Client: The target is a bacterial LuxR family regulatory protein from Burkholderia oklahomensis.

Target sequence: MQALSSAAAPEPAVTLSPRERQVLNRVVRGRTSARIAEWLHLSVETVETYRLRLMRKLGVGDITGLMRLASKEGMPDTGNG

Starting nanobody, numbered sequentially: QVQLQESGGGLVQPGGSLRLSCAASGLSIGLSTMSWYRQAPGKERELVATTSPGGTITQYADSVKGRFTISRDNAKNTVSLQMNSLKPEDTAVYYCNLLNLLGDPNVHYWGQGTQVTVSS

This is the structural model for those sequences.
């Protein structure tokens, strides 16, 4: 069992903001931008901007690539949320 | 239950090469930022290389650019560090680091480390 430690060392290049993490968690569960916007009290346009930012940060070019990464997590749960 | 196990360290002459590997278990690395750090005796731990979940965005310490290459194989749940043109200054314990982007951003997982020694 590996001990957990803080991120006191220099930060790696790819990290997510709290809002980006919230959006990513919903996207990998198959939520639409409209449903995410409703949940976060944002416009659909704002959610679409977060989705593009996430794809850039994750190094994927489209939603298919993102879902492929997520399926390795064993987490493509499209029905519950 | 997330565990990281490094391998591939050893003793090598200056100018030589080594390939480090890190195998993850308990979590798929597909939505994780994977990194290599190193720590020489008496020095602070430093970031050596990092790679995005897609593998297309990489960052290297200035001291290793052009000599080290990070790569990941999400299907095998591994990340590797190819180290070429090794110098005595590269002597350190090398650690694998995982940050799961779906989880708590303050939680990093670390391996136990693998020793790399570059000595003539």
């Amino acid at each position: 069992m590996q001990a957990l430690s803080s991120a006191a060392a220099p930060e790696p290049a790819v990290t997510l903001s709290p809002r980006e993490r919230q959006v990513l968690n919903r996207v990998v569960r198959g939520r639409t931008s409209a449903r995410i916007a409703e949940w976060l009290h944002l416009s659909v346009e704002t959610v679409e901007t977060y989705r593009l930012r996430l794809m850039r940060k994750l190094g994927v070019g489209d939603i298919t690539g993102l879902m492929r990464l997520a399926s390795k997590e064993g987490m493509p749960d499209t029905g519950n949320g | 239950q997330v565990q990281l196990q490094e391998s591939g360290g050893g003793l090598v002459q200056p100018g030589g090469s080594l390939r480090l590997s890190c195998a993850a278990s308990g979590l798929s690395i597909g939505l994780s930022t994977m990194s290599w750090y190193r720590q020489a005796p008496g020095k602070e731990r430093e970031l050596v290389a990092t790679t995005s979940p897609g593998g297309t965005i990489t960052q290297y310490a200035d001291s290793v650019k052009g000599r080290f290459t990070i790569s990941r194989d999400n299907a095998k749940n591994t990340v590797s560090l190819q180290m070429n043109s090794l110098k005595p200054e590269d002597t350190a314990v090398y650690y694998c680091n995982l940050l799961n982007l779906l989880g708590d951003p303050n939680v990093h997982y670390w391996g136990q480390g693998t020793q790399v020694t570059v000595s003539s």

Consultant: The structures and binding effects are computed, not measured, and may be mistaken.

Client: Does L27->F in CDR1 improve binding, or is it a liability?

Consultant: Neither; it's predicted to be neutral. Neither side chain holds steady contact with the target, so the ring apparently has little to work with. Binder G103 gains a backbone hydrogen bond to target R21, but we keep the starting design.

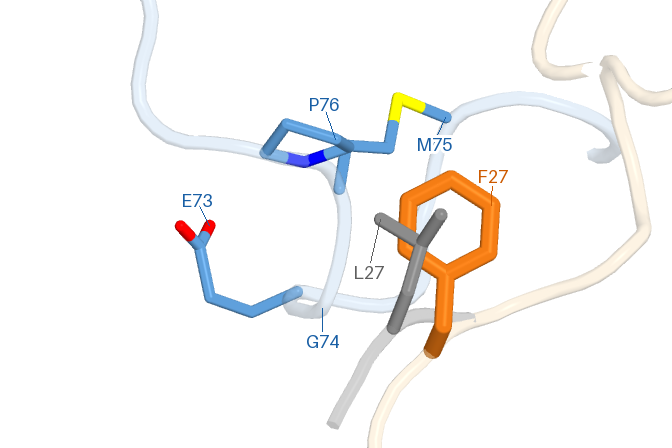
L27->F near target E73, G74, M75 and P76, with the old side chain gray, the new one orange and target residues blue. Here and below, any dashes link polar atoms that lie close in one sampled model; some don't hold up in repeat predictions, and the text doesn't count them.

Client: Do S35->D in CDR1 and G54->R in CDR2 together push affinity up or down?

Consultant: Down, by prediction. Binder S35 grazes target P12, and binder G54 hydrogen-bonds to target L58, backbone to backbone. The variant has no reliable placement on the target. Added charge or bulk could be responsible, but neither change can be singled out.

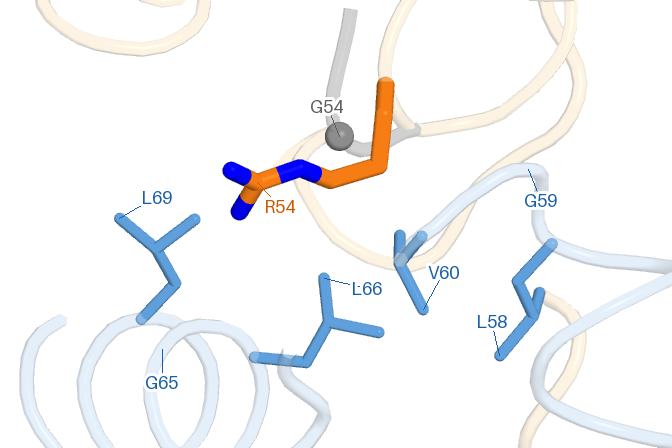
G54->R beside target L58, G59, V60, L66 and L69.

Client: Q59->I in CDR2: good idea or bad idea for binding?

Consultant: Neither, really. Predicted binding holds steady. Glutamine rests against target A13, while isoleucine only brushes target E11 and A13. Binder Y37 and T56 also lose hydrogen bonds to the target backbone, at no evident cost. The glutamine stays.

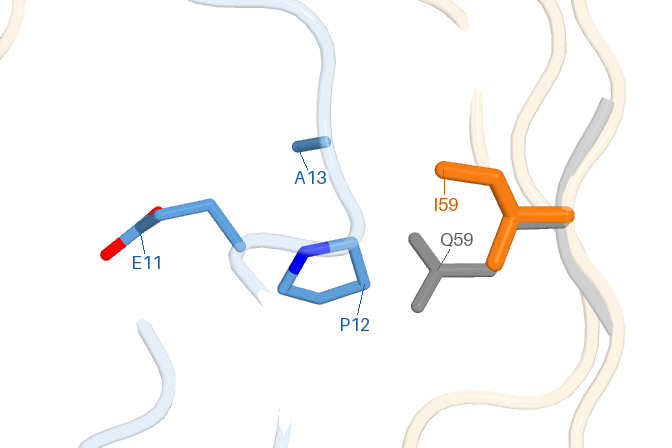
Q59->I near target E11, P12 and A13, with the old binder laid onto the new pose.

Client: Does L31->N in CDR1 help binding, or hurt it?

Consultant: It hurts badly, in the prediction. Leucine lies against L69 and A70 on a target helix, and with asparagine no dependable binding arrangement emerges. A polar amide is probably a poor substitute on that hydrophobic patch, where it would shed water without finding good partners.

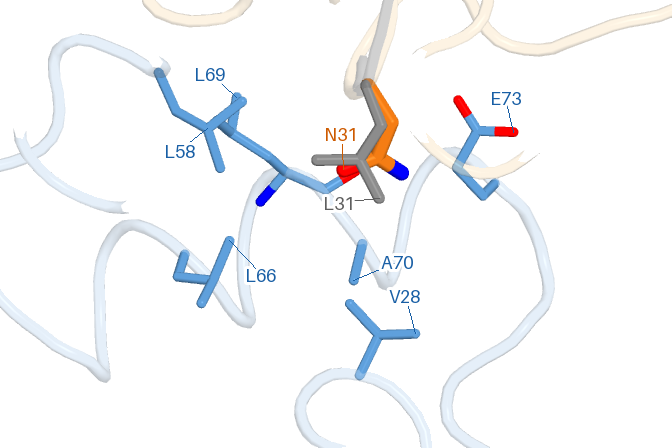
L31->N near target V28, L66, L69 and A70, with the variant laid onto the earlier pose.

Client: Which way does P105->S in CDR3 move affinity?

Consultant: Up, according to the prediction. Proline leans on target R21, whereas serine hydrogen-bonds to it through the backbone. Binder N100 and L101 gain backbone bonds to R21 too, and binder L99 meets target T15. Removing proline's ring may let the loop turn its carbonyls toward the arginine. This becomes the working design.

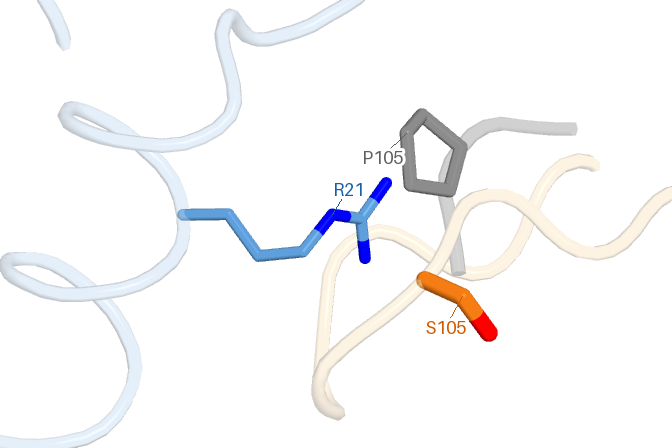
P105->S beside target R21, with the old binder laid onto the new pose.

Client: T50->Q in CDR2: good idea or bad?

Consultant: Bad idea; predicted binding drops. Threonine lightly touches target P12, and glutamine makes similarly faint contact with target V14. The longer polar side chain may fit less well, though such light contacts explain little.

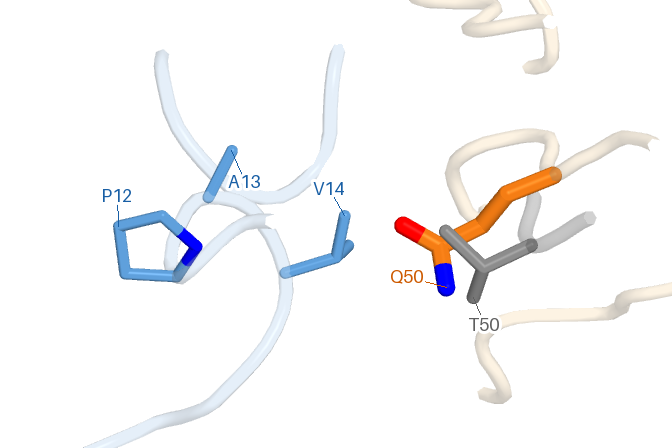
T50->Q near target P12, A13 and V14.

Client: Is L99->S in CDR3 an improvement or a liability?

Consultant: A predicted liability. Leucine sits against target T15, while serine holds no lasting contact. The binder shifts, gaining contacts with target L58 and G59 but losing the hydrogen bonds that binder G54 and T56 make there. Leucine's bulk may help set the binding angle.

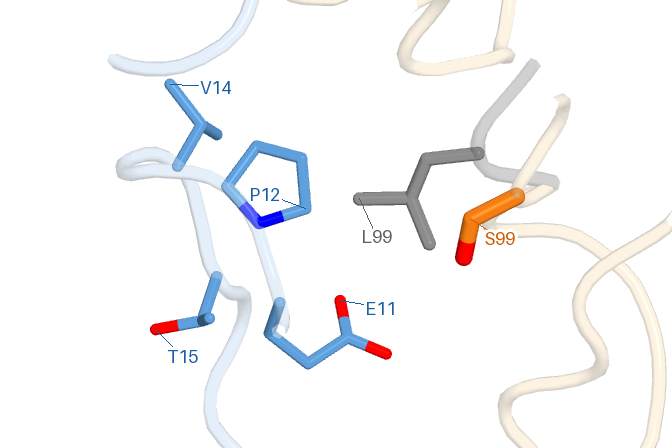
L99->S near target E11, P12, V14 and T15.

Client: What's your opinion on S52->N in CDR2: affinity up or down?

Consultant: Up, as modelled. Both residues contact target V14, but the hydrogen bond moves from the backbone of target L58 to that of K57. Binder T56 trades its bond to target G59 for simple contact. Asparagine's longer reach may suit this stretch of backbone, and it joins the working design.

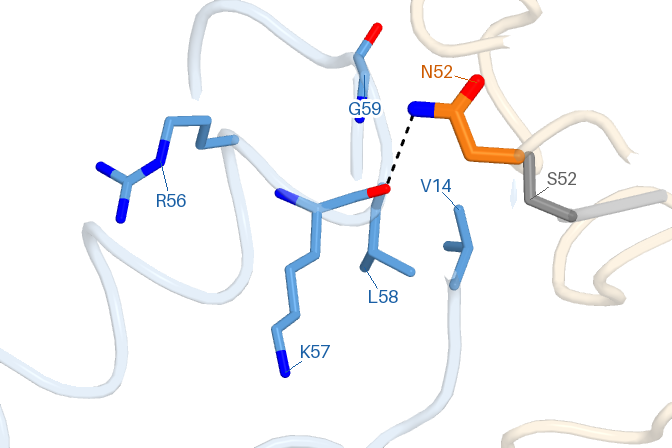
S52->N beside target V14, K57, L58 and G59.

Client: T50->E with N52->V, both in CDR2: good idea or bad?

Consultant: Bad idea; predicted binding falls sharply. Position 50 leaves target P12 and hydrogen-bonds to the backbone of target A13 and V14. Valine contacts target V14 and L58 but cannot keep asparagine's bond to K57. The binder shifts, and its T33 loses hold of target P12 and V14. The new bonds may come at the expense of overall fit, with the blame unresolved between the changes.

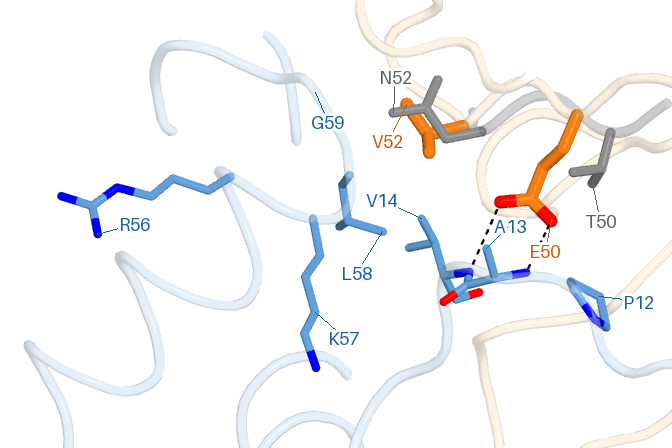
T50->E and N52->V near target P12, A13, V14, K57 and L58.

Client: Does D104->T in CDR3 improve binding, or weaken it?

Consultant: Neither; the predicted effect is neutral. Both residues only skim target R21, which suggests that aspartate's charge contributes little despite the nearby arginine. The working design is unchanged.

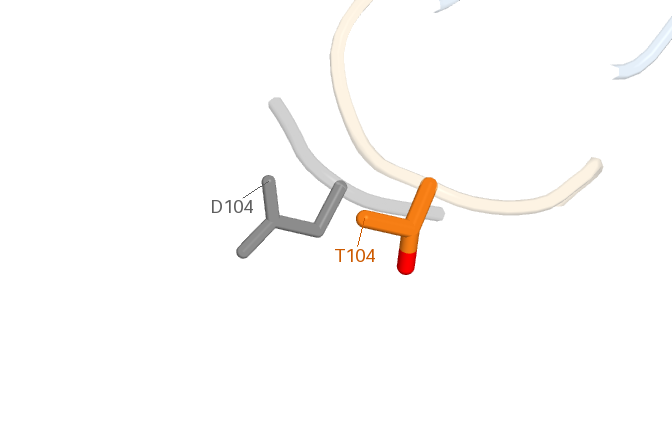
D104->T, with no target residue close enough to be drawn.

Client: Do L99->I and N100->I in CDR3 raise affinity or lower it?

Consultant: They lower it, by prediction. Position 99 moves from target T15 to P12, while position 100 keeps its backbone bond to target R21. Binder L31 and L102 gain contacts with target L66 and A70, respectively. Losing T15 would echo the serine result, but branching near the backbone at either position could also strain the loop.

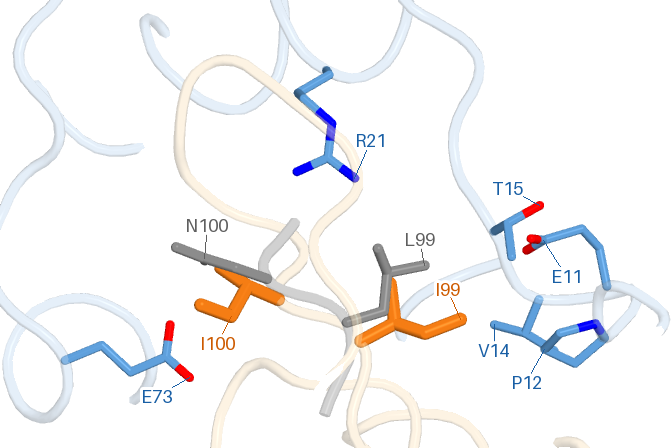
L99->I and N100->I near target P12, T15, R21 and E73.

Client: N100->Q in CDR3: good idea or bad?

Consultant: Neither, really. Expected binding stays level. The bond to target R21 comes from the backbone and survives. Binder L31 and L102 again reach target L66 and A70, and framework W110 meets target L4, without evident benefit. Asparagine stays.

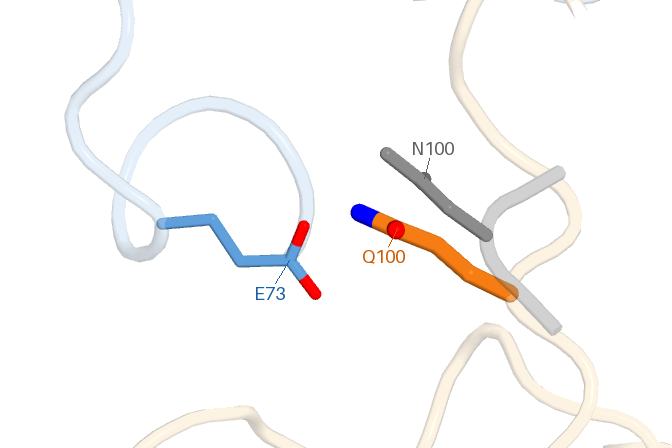
N100->Q near target E73.

Client: Is P53->A in CDR2 an asset or a liability?

Consultant: A liability, the prediction says. Both residues contact target L58, and binder N52 now does too. However, binder N52 and I57 lose target V14, and binder L99 loses T15. Proline's rigidity may be holding its neighbors in position.

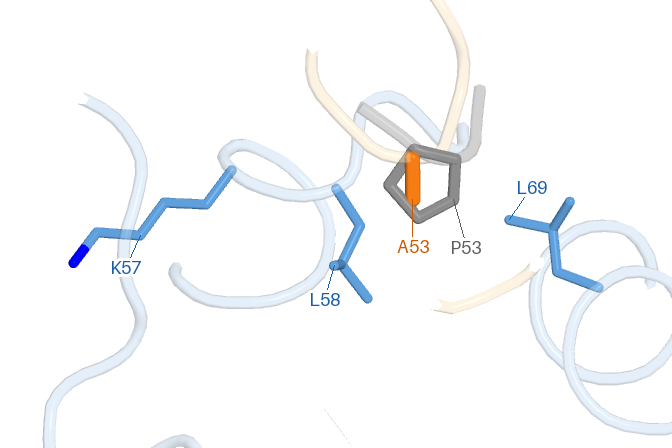
P53->A beside target K57, L58 and L69.

Client: Do I57->P in CDR2 and L101->F in CDR3 send affinity up or down?

Consultant: Up, in the prediction. Proline gives up isoleucine's contacts with target V14 and K57. Phenylalanine keeps target L16, also reaches L58, and switches its backbone bond from target R21 to N25. Binder S28 and L31 gain contacts with target E73, while binder T33 and N52 let go of V14. The ring may bridge the target's leucines, or proline may stiffen CDR2; their contributions aren't separated. Both enter the working design.

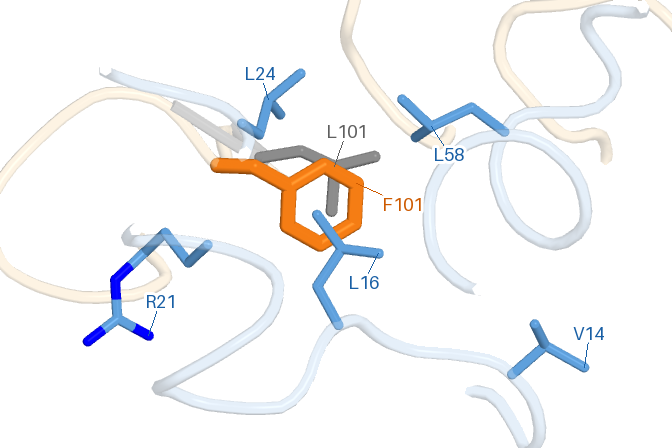
L101->F among target V14, L16, R21, L24 and L58.

Client: G54->S in CDR2 with G103->A in CDR3: good idea or bad?

Consultant: Bad idea; computed binding drops steeply. Serine keeps the backbone bond to target L58 and adds bonds to the target backbone at L58 and G59. Alanine loses glycine's bond to target N25, though binder L102 picks one up. Binder S28, L31 and L102 lose contacts with target K72, E73 and M75, respectively. Either glycine may allow a loop shape that larger residues resist.

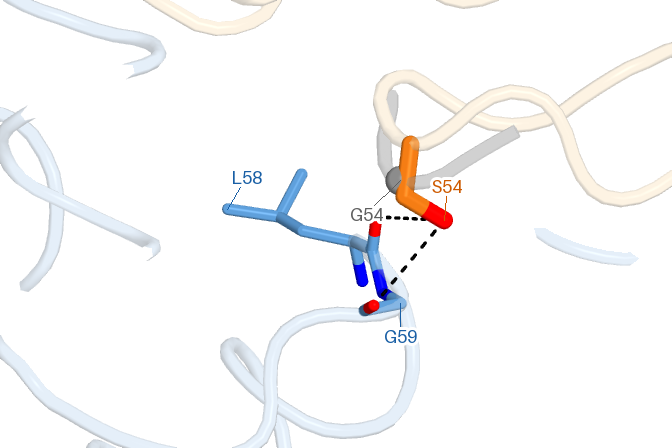
G54->S beside target L58 and G59.

Client: Does G103->S on its own improve binding, or is it a liability?

Consultant: It's predicted to be a liability. The backbone bond to target N25 remains, and both this serine and binder N100 gain backbone bonds to target R21. Yet binder S28 and L31 lose their bonds to target K72 and E73, and binder L102 leaves target L24. A side chain here seems to disturb the wider fit, as may have happened with alanine.

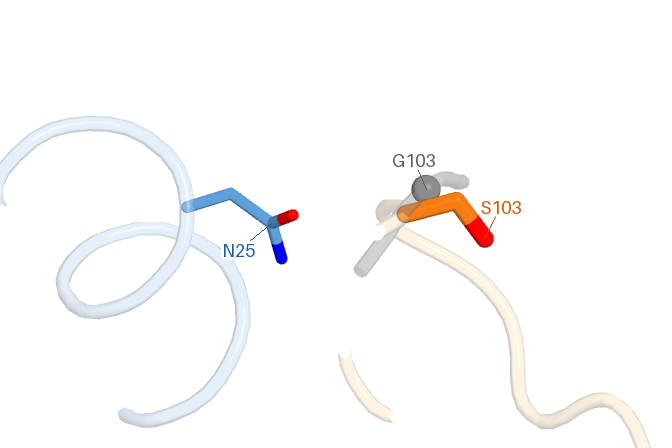
G103->S beside target N25.

Client: And N106->Y in CDR3: does affinity go up or down?

Consultant: Far down, as predicted. Asparagine hydrogen-bonds to target R21 and the backbone of target L16. Tyrosine keeps the L16 bond and lies against target T15 and R21, but no longer bonds to the arginine. Binder L31 and F101 lose their bonds to target E73 and N25, and binder L102 loses target M75. The compact amide probably anchors the loop in a way the bulky ring cannot.

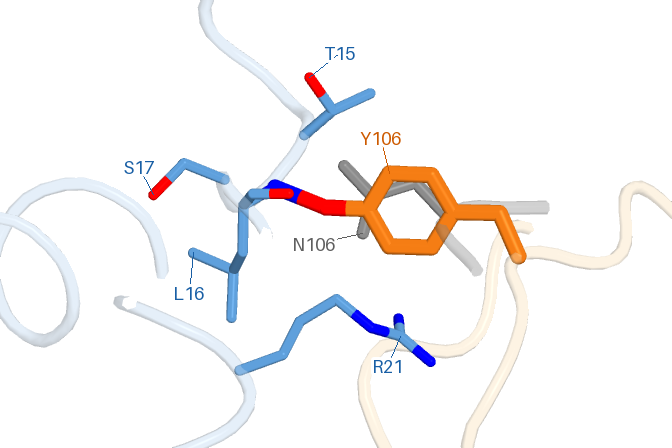
N106->Y near target T15, L16, S17 and R21.

Client: Which design comes out best overall?

Consultant: The one carrying S52->N, I57->P, L101->F and P105->S. It is predicted to bind far better than the start, with a confidently modelled interface.

Final sequence: QVQLQESGGGLVQPGGSLRLSCAASGLSIGLSTMSWYRQAPGKERELVATTNPGGTPTQYADSVKGRFTISRDNAKNTVSLQMNSLKPEDTAVYYCNLLNFLGDSNVHYWGQGTQVTVSS

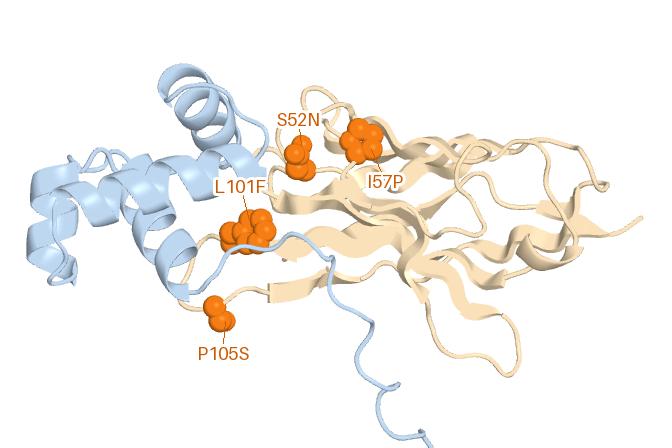
The final complex, with the target pale blue, the binder pale orange and side chains differing from the start as orange spheres.

Client: So what does this target want from a binder?

Consultant: The predictions favor hydrophobic side chains on its nonpolar patches: binder L31 against target L69 and A70, binder P53 against L58, and binder F101 between L16 and L58, although phenylalanine's benefit appears only alongside P57. Binder L102 covers target L24 and M75 and framework Y37 holds target A9 and P10, but neither position is varied.

Around those patches, they favor backbone hydrogen bonds, from CDR1 to target E73, from binder G54 to target L58, and from CDR3 to target R21 and N25. CDR3 fares best with glycine at 103, serine over proline at 105, asparagine at 106 and leucine at 99. In CDR2, threonine at 50 and asparagine at 52 are preferred. Binder positions 27, 59, 100 and 104 tolerate the single changes tried.

They disfavor a polar amide at binder position 31, a bulky ring at 106, longer polar side chains at 50 and replacing the glycine at 103. Both variants replacing binder G54 also fare worse, though each carries a second change. Extra local hydrogen bonds bring no predicted gain in the variants that loosen the hold on target K72 and E73.